Engineer: A phenylalanine just beyond the end of a strand marks this site on an actinomycete LysR-family helix-turn-helix regulatory protein.

The target sequence is: MAVSDIDTRLLRHFVAVAQELHFGRAAARLFVAQQALSRDVARLERELGVRLFDRTTRRVTLTAPGERLLAHATELLARHDAMLAELRDTTRPLLVDVMHDRSTAQRVLDAARPLAPGAELEARFHGGCDAAVRALLAHRVDVVFGRLSGVRATLPADLTRRPVRLEPLGLMVLDDDPLARHDTIPMALIRGRTIDTSGGNPEAPEWTGLGAELVGEHGGTVAPDHHPGMAAVAAAPPEETAHHIRSTGWPVLAKTDAAPIPGTVVRPLTDPVPLYPWTMAHRDTLRHPGVDALHRALDRLMPAEGWLDPPAGAWLPAIDR

The starting minibinder is: DDDDERLRRRLFRRRYFLREAERYRERFEREGGLDEFVYDPRTNTYRLTSGNQRVVISLDDDD

The predicted pose of the binder on its target:
Amino acid sequence: MAVSDIDTRLLRHFVAVAQELHFGRAAARLFVAQQALSRDVARLERELGVRLFDRTTRRVTLTAPGERLLAHATELLARHDAMLAELRDTTRPLLVDVMHDRSTAQRVLDAARPLAPGAELEARFHGGCDAAVRALLAHRVDVVFGRLSGVRATLPADLTRRPVRLEPLGLMVLDDDPLARHDTIPMALIRGRTIDTSGGNPEAPEWTGLGAELVGEHGGTVAPDHHPGMAAVAAAPPEETAHHIRSTGWPVLAKTDAAPIPGTVVRPLTDPVPLYPWTMAHRDTLRHPGVDALHRALDRLMPAEGWLDPPAGAWLPAIDR
Amino acid sequence: DDDDERLRRRLFRRRYFLREAERYRERFEREGGLDEFVYDPRTNTYRLTSGNQRVVISLDDDD
């Protein structure tokens, strides 16, 4: 294989066709003639010595090499664009993944905003820490929050990582559940019970893994994955959440800062108090006034709220101790 | 089957992310007024703003 440079314009044209699976729509999106787009894709195929699309039908489909190139080209182009944006326009938005509108991450973002009023801080949502780390690796987000120790993605070596909060956990139960009679639920009471540890987000291994370890160590049973209650709690309107819990009979593991949901209550767990460990991470090389503001916000917020001050006898997953 | 699992994940992701967009809409309406709530079909994103706050939620599959 001869060493050659690949023109990033050819990669952009390929990615557009791969995303649209239609040369005409891709050409329109790129503001180029369809014939020119087709020639550029053919040139890329010649330079690589492989076919990227199946051209024997009226349909456009990717070949196996095409699928592999799509993943690589997307990441390379995102990094290329981030480099150019950094050199040309330092006023670009800082992209910060948050878990939800009331999350610890969102609270940090809110606190940072007045500390850098000239910087644009944009909240993004990837559906959990593992997905956010994958977006970070692909240069689609700048800052992530969550339990980094529990993600499946391989963390890059060049991350700045900062502990943020040890957040207490509880159980979401129906208002009429006997567990709701406790102001706090002793952990011993989960013995022999089935607990839904995926109800917030079944696609977040950093969450479901913590829940499985907690429940298993205390004599409970983890509810089955991929059941309707799992999907409904994460994606359901609040008025339907109680019906879902009633249909399964399973308390749902939750962070204690959740907004009230009609027909349910979240009760903190105690003896021990289980904690979710939040970490903020970004690449070491990231330069943006918004990042500085996030760190300054943490400098104020963490001691004021006692976010790293666990109660005596708290519980963390083994890897997080 | 991989195709069934991918469809299931995509449907869950879409519902989850739409709920999150609605949660931000409700928050902005409550806290300072919703300045912008726009769906862009070209990028398949929702953009919400309230003052200097901005949220962008992409409904695209991240895989």

How do they meet?

Analyst: That residue is the target's Phe125. The binder's first helix lays Tyr16, Phe17 and Glu20 against it, while its third strand pairs with the target backbone at Ala123. All structures and outcomes here are computed, and none is experimentally confirmed. Residues numbered above 63 are the target's; the rest are the binder's unless I say otherwise. Each variant is compared with the template, the best design so far.

Engineer: Is binding diminished in the Arg30Gln+Arg54Tyr+Asp62Lys variant?

Analyst: Yes, predicted binding is greatly diminished. On the third strand, tyrosine still contacts Glu120 and Glu122 but loses Arg54's salt bridges to them and its backbone bond to Ala123. In the tail, Lys62 trades a bridge to Arg134 for a like charge near Arg140. Gln30 makes no lasting contact. Poorer charge matching or strand pairing may be responsible.

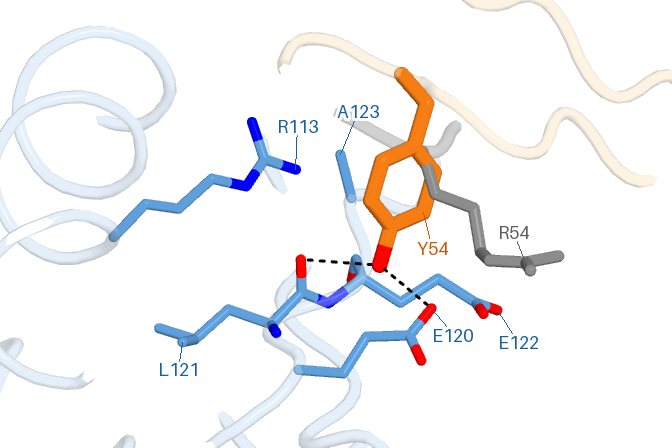
Arg54Tyr beside target Arg113, Glu120 and Glu122, with the old side chain gray, the new orange and target residues blue. Dashes in these pictures mark polar contacts in a single prediction; the description keeps to bonds found in a majority of the models.

Engineer: Which way does Arg19Gly+Glu20Ile+Ser58Ile shift affinity?

Analyst: Upward; predicted affinity rises, and this becomes the template. Helix residue Glu20 sits near the similarly charged Asp101. Isoleucine keeps the packing against His100 and Phe125 without that charge, which plausibly helps. Gly19 gives up most of arginine's contact with the Ala235 loop, and Ile58 grazes Arg124. The binder repositions, and Arg15 gains a bridge to Glu240.

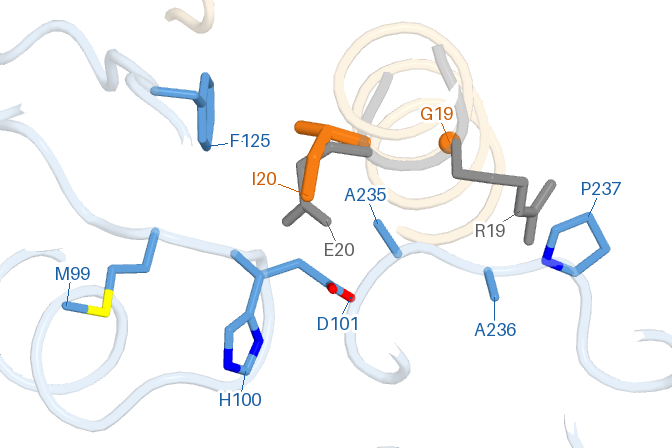
Glu20Ile and Arg19Gly near target His100, Asp101, Phe125 and Ala235.

Engineer: Is Leu18Arg+Tyr24Glu+Ile57Val something I'd regret ordering?

Analyst: Probably; predicted binding gets far worse, with no reliable placement. In the template, helix residue Tyr24 rests against His100, Asp101 and Phe125 and hydrogen-bonds to Gln106. Glutamate would remove the ring and bring an acid near Asp101, making it my main suspect. Leu18 lies off the interface, and Ile57 touches Phe125.

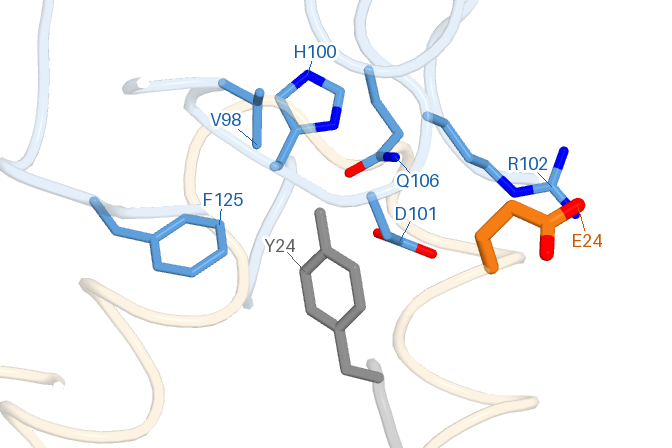
Tyr24Glu, laid onto the earlier design's pose, near target Asp101, Gln106 and Phe125.

Engineer: Does Tyr16Pro+Gln53Asn+Val56Ile+Ile58Leu give better affinity than the template has?

Analyst: No, far poorer predicted affinity, and no dependable binding geometry. Tyr16 lies against Phe125, Gly127 and Ala235 and bonds to Met99's backbone. Proline would forfeit that and could distort the helix. The strand replacements, facing Arg113, Glu122 and Arg124, are chemically milder but may contribute.

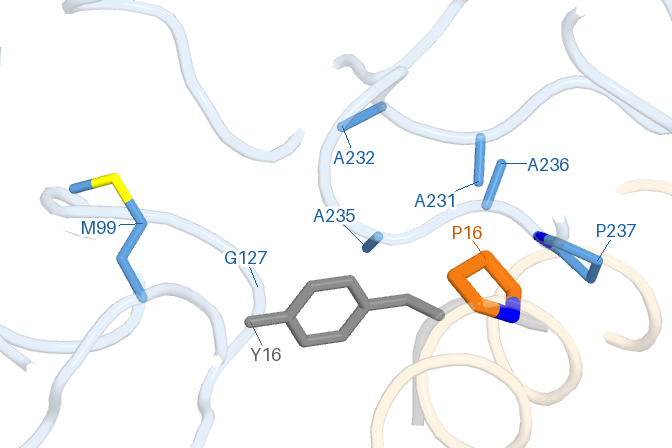
Tyr16Pro near target Met99, Gly127 and Ala235.

Engineer: Is binding diminished with Asp3Ala+Phe12Ala+Thr45Ser+Ile57Val?

Analyst: No; it is predicted to be enhanced, and this is the new template. Phe12 spreads from the helix over Gly200 to Glu203, Ala231 and Ala232, whereas alanine only brushes Pro228 and Ala231. Meanwhile Arg13, Tyr16 and Phe17 now meet Met230, so losing the ring may let that target loop settle against the helix. Val57 keeps the Phe125 contact, and positions 3 and 45 stay off the interface.

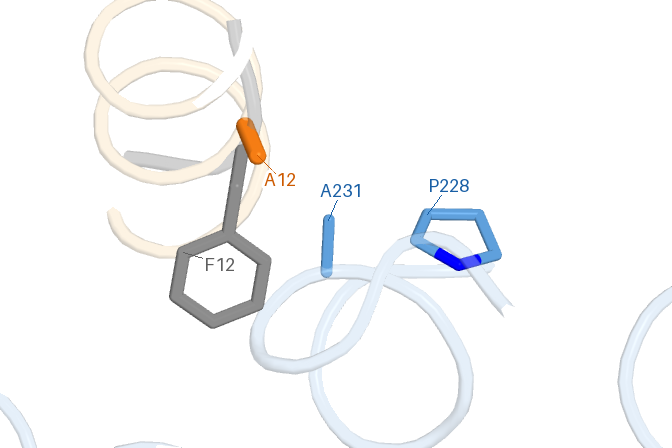
Phe12Ala, with the old binder laid onto the new pose, near target Pro228 and Ala231.

Engineer: Predict how Ala12Leu+Tyr16Phe+Phe17Arg+Ile20Thr shifts affinity.

Analyst: Downward; modelled affinity drops steeply. Phe17 covers Phe125, His126, Gly127 and Met230, but arginine retains only His126. Phe16 and Arg13 are also without Met230, Thr20 offers Phe125 a more polar partner, and Leu12 finds no lasting contact. Together they probably erode the helix's hydrophobic face.

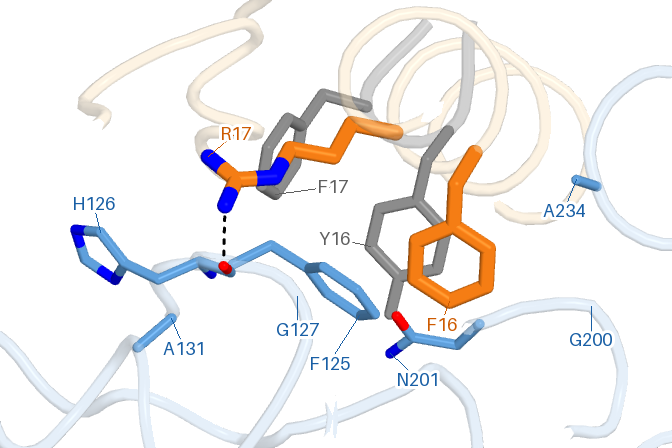
Tyr16Phe and Phe17Arg near target Phe125, His126 and Gly127.

Engineer: Would I regret ordering Ile20Phe+Arg27Glu+Phe28Leu+Val55Ile?

Analyst: Probably; expected binding is much worse, and the placement is uncertain. Helix residue Arg27 bridges to Asp110 and bonds to Asp101's backbone, so glutamate would face an acidic patch. Ile20 and Val55 both touch Phe125, where larger side chains might crowd. Phe28 has no regular target partner.

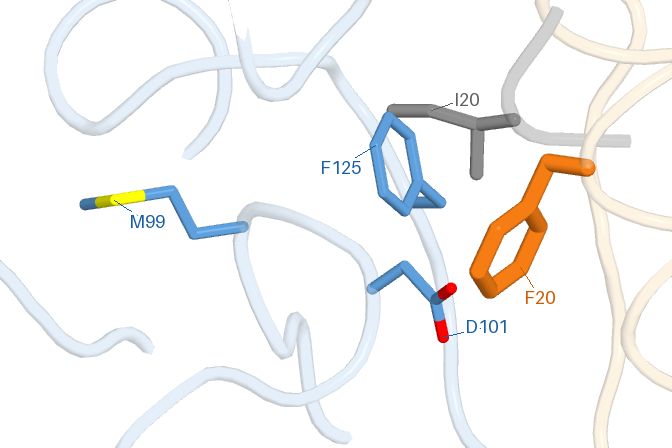
Ile20Phe near target Met99, Asp101 and Phe125.

Engineer: Does Tyr24Gln+Ser45Thr+Arg47Tyr+Asp61Ser improve on the template's affinity?

Analyst: No, computed affinity is poorer. Gln24 keeps Phe125 but loses His100, Asp101 and the Gln106 hydrogen bond, suggesting it cannot fill the ring's place. Ser61 also drops the tail's Asp61 bridge to Arg140. Positions 45 and 47, on the second strand, remain out of contact.

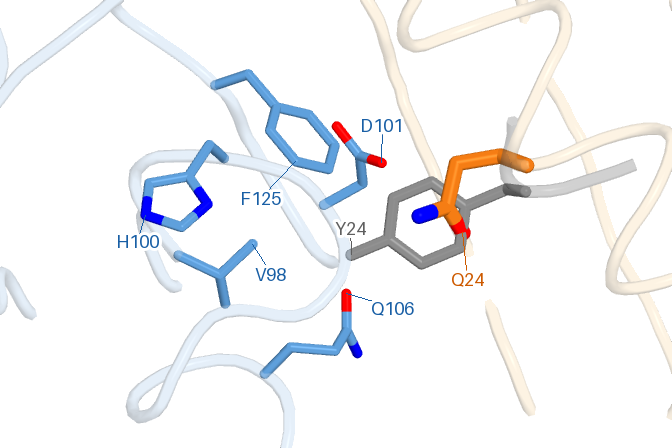
Tyr24Gln near target His100, Asp101, Gln106 and Phe125.

Engineer: Is binding diminished in Ala12Val+Arg15Phe+Pro41Ser?

Analyst: Yes, sharply, the prediction says. Phe15 cannot make Arg15's salt bridge to Glu240 and merely skims Ala235. Val12 brushes Ala232, and loop position 41 stays clear of the target. The binder shifts, separating Arg9 from Glu203 and Arg13 from Met230, so the early part of the helix seems to lose its hold.

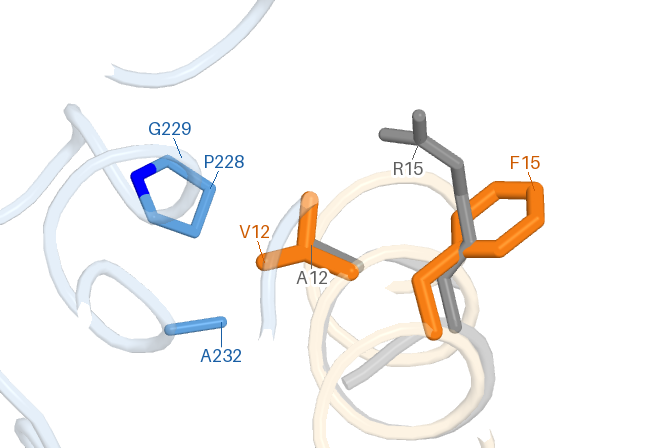
Ala12Val and Arg15Phe, with the old binder laid onto the new pose, near target Pro228, Gly229 and Ala232.

Engineer: Where does Ala12Trp+Ile20Tyr+Tyr24Gln+Arg42Ala send affinity?

Analyst: Far downward in the prediction, leaving no trustworthy complex. Big rings would replace Ala12 beside Pro228 and Ile20 beside Phe125, while Tyr24's ring disappears. Loop residue Arg42 also loses the side chain it rests near the target's Phe31. Any of these could matter.

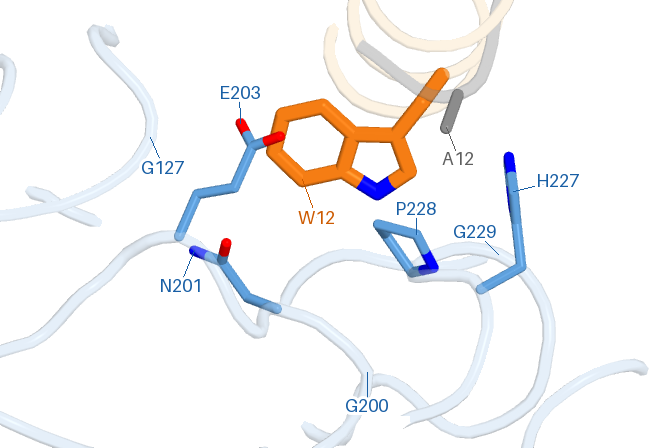
Ala12Trp near target Gly200, Glu203 and Pro228.

Engineer: Binding-wise, would I regret Arg6Lys+Ala12Ile+Tyr24Phe+Gln53Glu?

Analyst: Probably; modelled binding is far worse. Without the hydroxyl, Phe24 keeps Asp101 and Phe125 but loses Gln106 and His100. On the strand, Glu53 retains Arg113 and bonds to Gln106, yet puts negative charge near Asp110. Neither Lys6 nor Ile12 holds a contact, and Arg9's bridge disappears. The hydroxyl may matter, but it isn't isolated here.

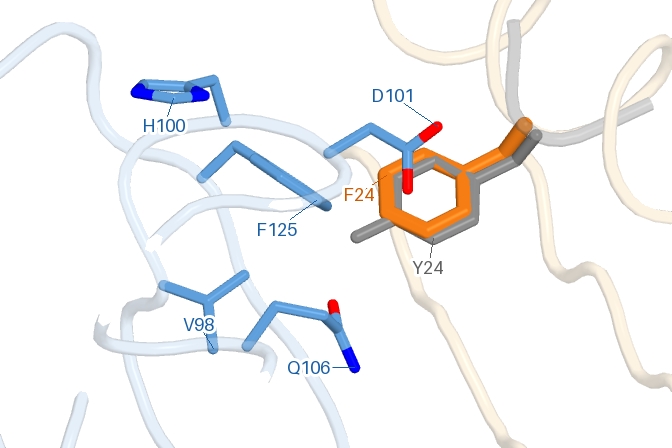
Tyr24Phe near target His100, Asp101, Gln106 and Phe125.

Engineer: Does Arg6Tyr+Ala12Met+Val56Leu give better affinity than the template?

Analyst: No, about equal predicted affinity, so the template stays. Leu56 preserves valine's packing against Glu122 and Arg124 and its backbone bond to Ala123. Met12 just grazes Pro228, perhaps flexing out of the way, and position 6 remains off the interface.

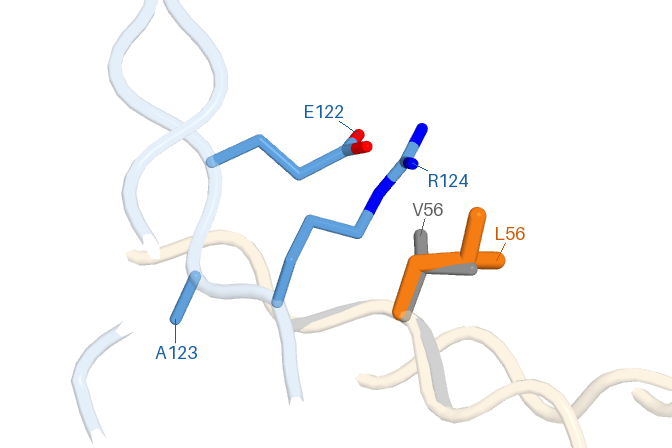
Val56Leu, with the old binder laid onto the new pose, beside target Glu122, Ala123 and Arg124.

Engineer: Does Gly19Phe+Arg27Leu+Val56Trp diminish binding?

Analyst: Yes, predicted binding falls greatly, with no credible docking. Leucine cannot reproduce Arg27's bridge to Asp110. Phenylalanine would add bulk beside Ala235, and tryptophan might disturb the strand pairing at Ala123, though these effects can't be separated.

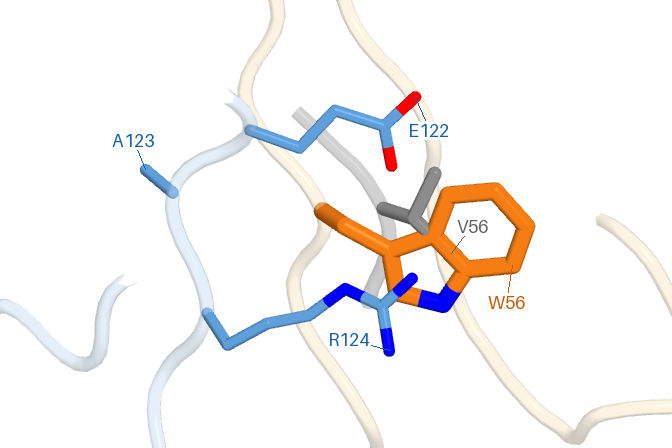
Val56Trp beside target Glu122, Ala123 and Arg124.

Engineer: In which direction does Arg23Gln+Arg42Gln+Arg54Pro+Asp63Gly move affinity?

Analyst: Neither; expected affinity is about unchanged, and the template stands. Pro54 loses the bridges to Glu120 and Glu122 but keeps the packing and the backbone link to Ala123, while Arg47 picks up Glu122. Since Tyr54 loses that link, pairing may matter more than charge here. Gln23, Gln42 and Gly63 still hydrogen-bond to the target's Ala234, Arg29 and Arg140, respectively.

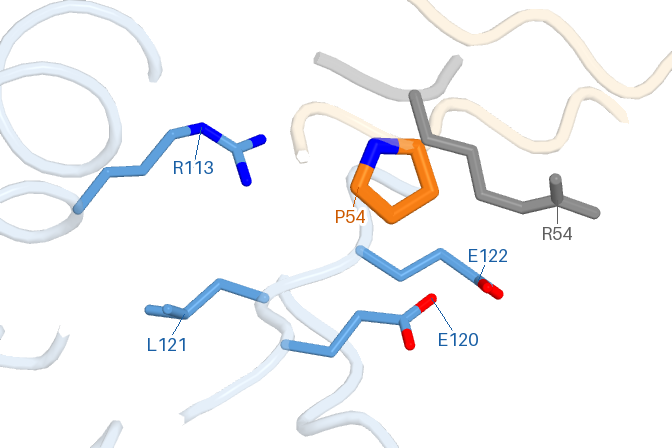
Arg54Pro beside target Glu120, Leu121 and Glu122.

Engineer: Is Leu18Arg+Thr49Ser+Asp61Ser an order I'd regret?

Analyst: Not really; predicted binding is about the same, though the template stays. Ser61 exchanges the Arg140 bridge for glancing contact with Phe125 and His126, and positions 18 and 49 remain off the interface. Tolerance of Leu18Arg and Asp61Ser strengthens the suspicion that losing Tyr24 harms the earlier variants containing them.

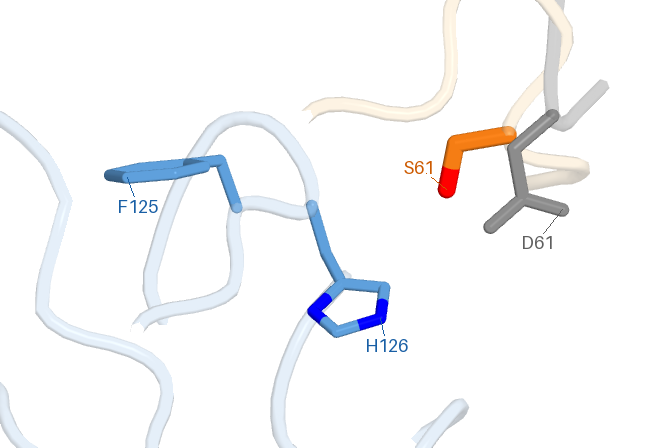
Asp61Ser, with the old binder laid onto the new pose, near target Phe125 and His126.

Engineer: Which design comes out best?

Analyst: The one carrying Arg19Gly+Glu20Ile+Ser58Ile and Asp3Ala+Phe12Ala+Thr45Ser+Ile57Val, predicted to bind far better than the start, with a confidently modelled interface.

Its sequence is: DDADERLRRRLARRRYFLGIAERYRERFEREGGLDEFVYDPRTNSYRLTSGNQRVVVILDDDD

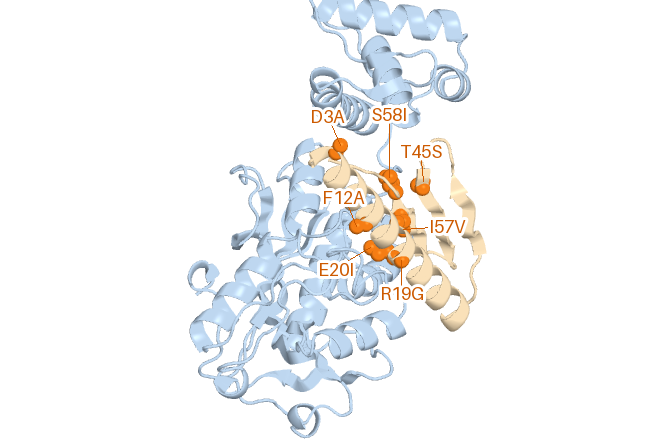
The final complex, with the target pale blue, the binder pale orange and side chains that differ from the start as orange spheres.

Engineer: So what does this target want from a binder?

Analyst: The predictions favor hydrophobic cover over the target's Phe125 and Met230, from aromatic Tyr16 and Phe17 and aliphatic Ile20, Val55 and Val57. They favor tyrosine at 24, reaching Gln106, and arginines at 9, 15 and 27, facing Glu203, Glu240 and Asp110. The third strand does best paired with Ala123, with valine or leucine at 56. Alanine suits position 12, with methionine tolerated, while the bridges from 54, 61 and 63 look replaceable.

Because the replacements come in groups, these preferences are inferences. On that basis, the predictions disfavor proline at 16, acids near the target's Asp101 and Asp110, polar residues at 17 and 20, and large rings at 12, 19, 20 or 56.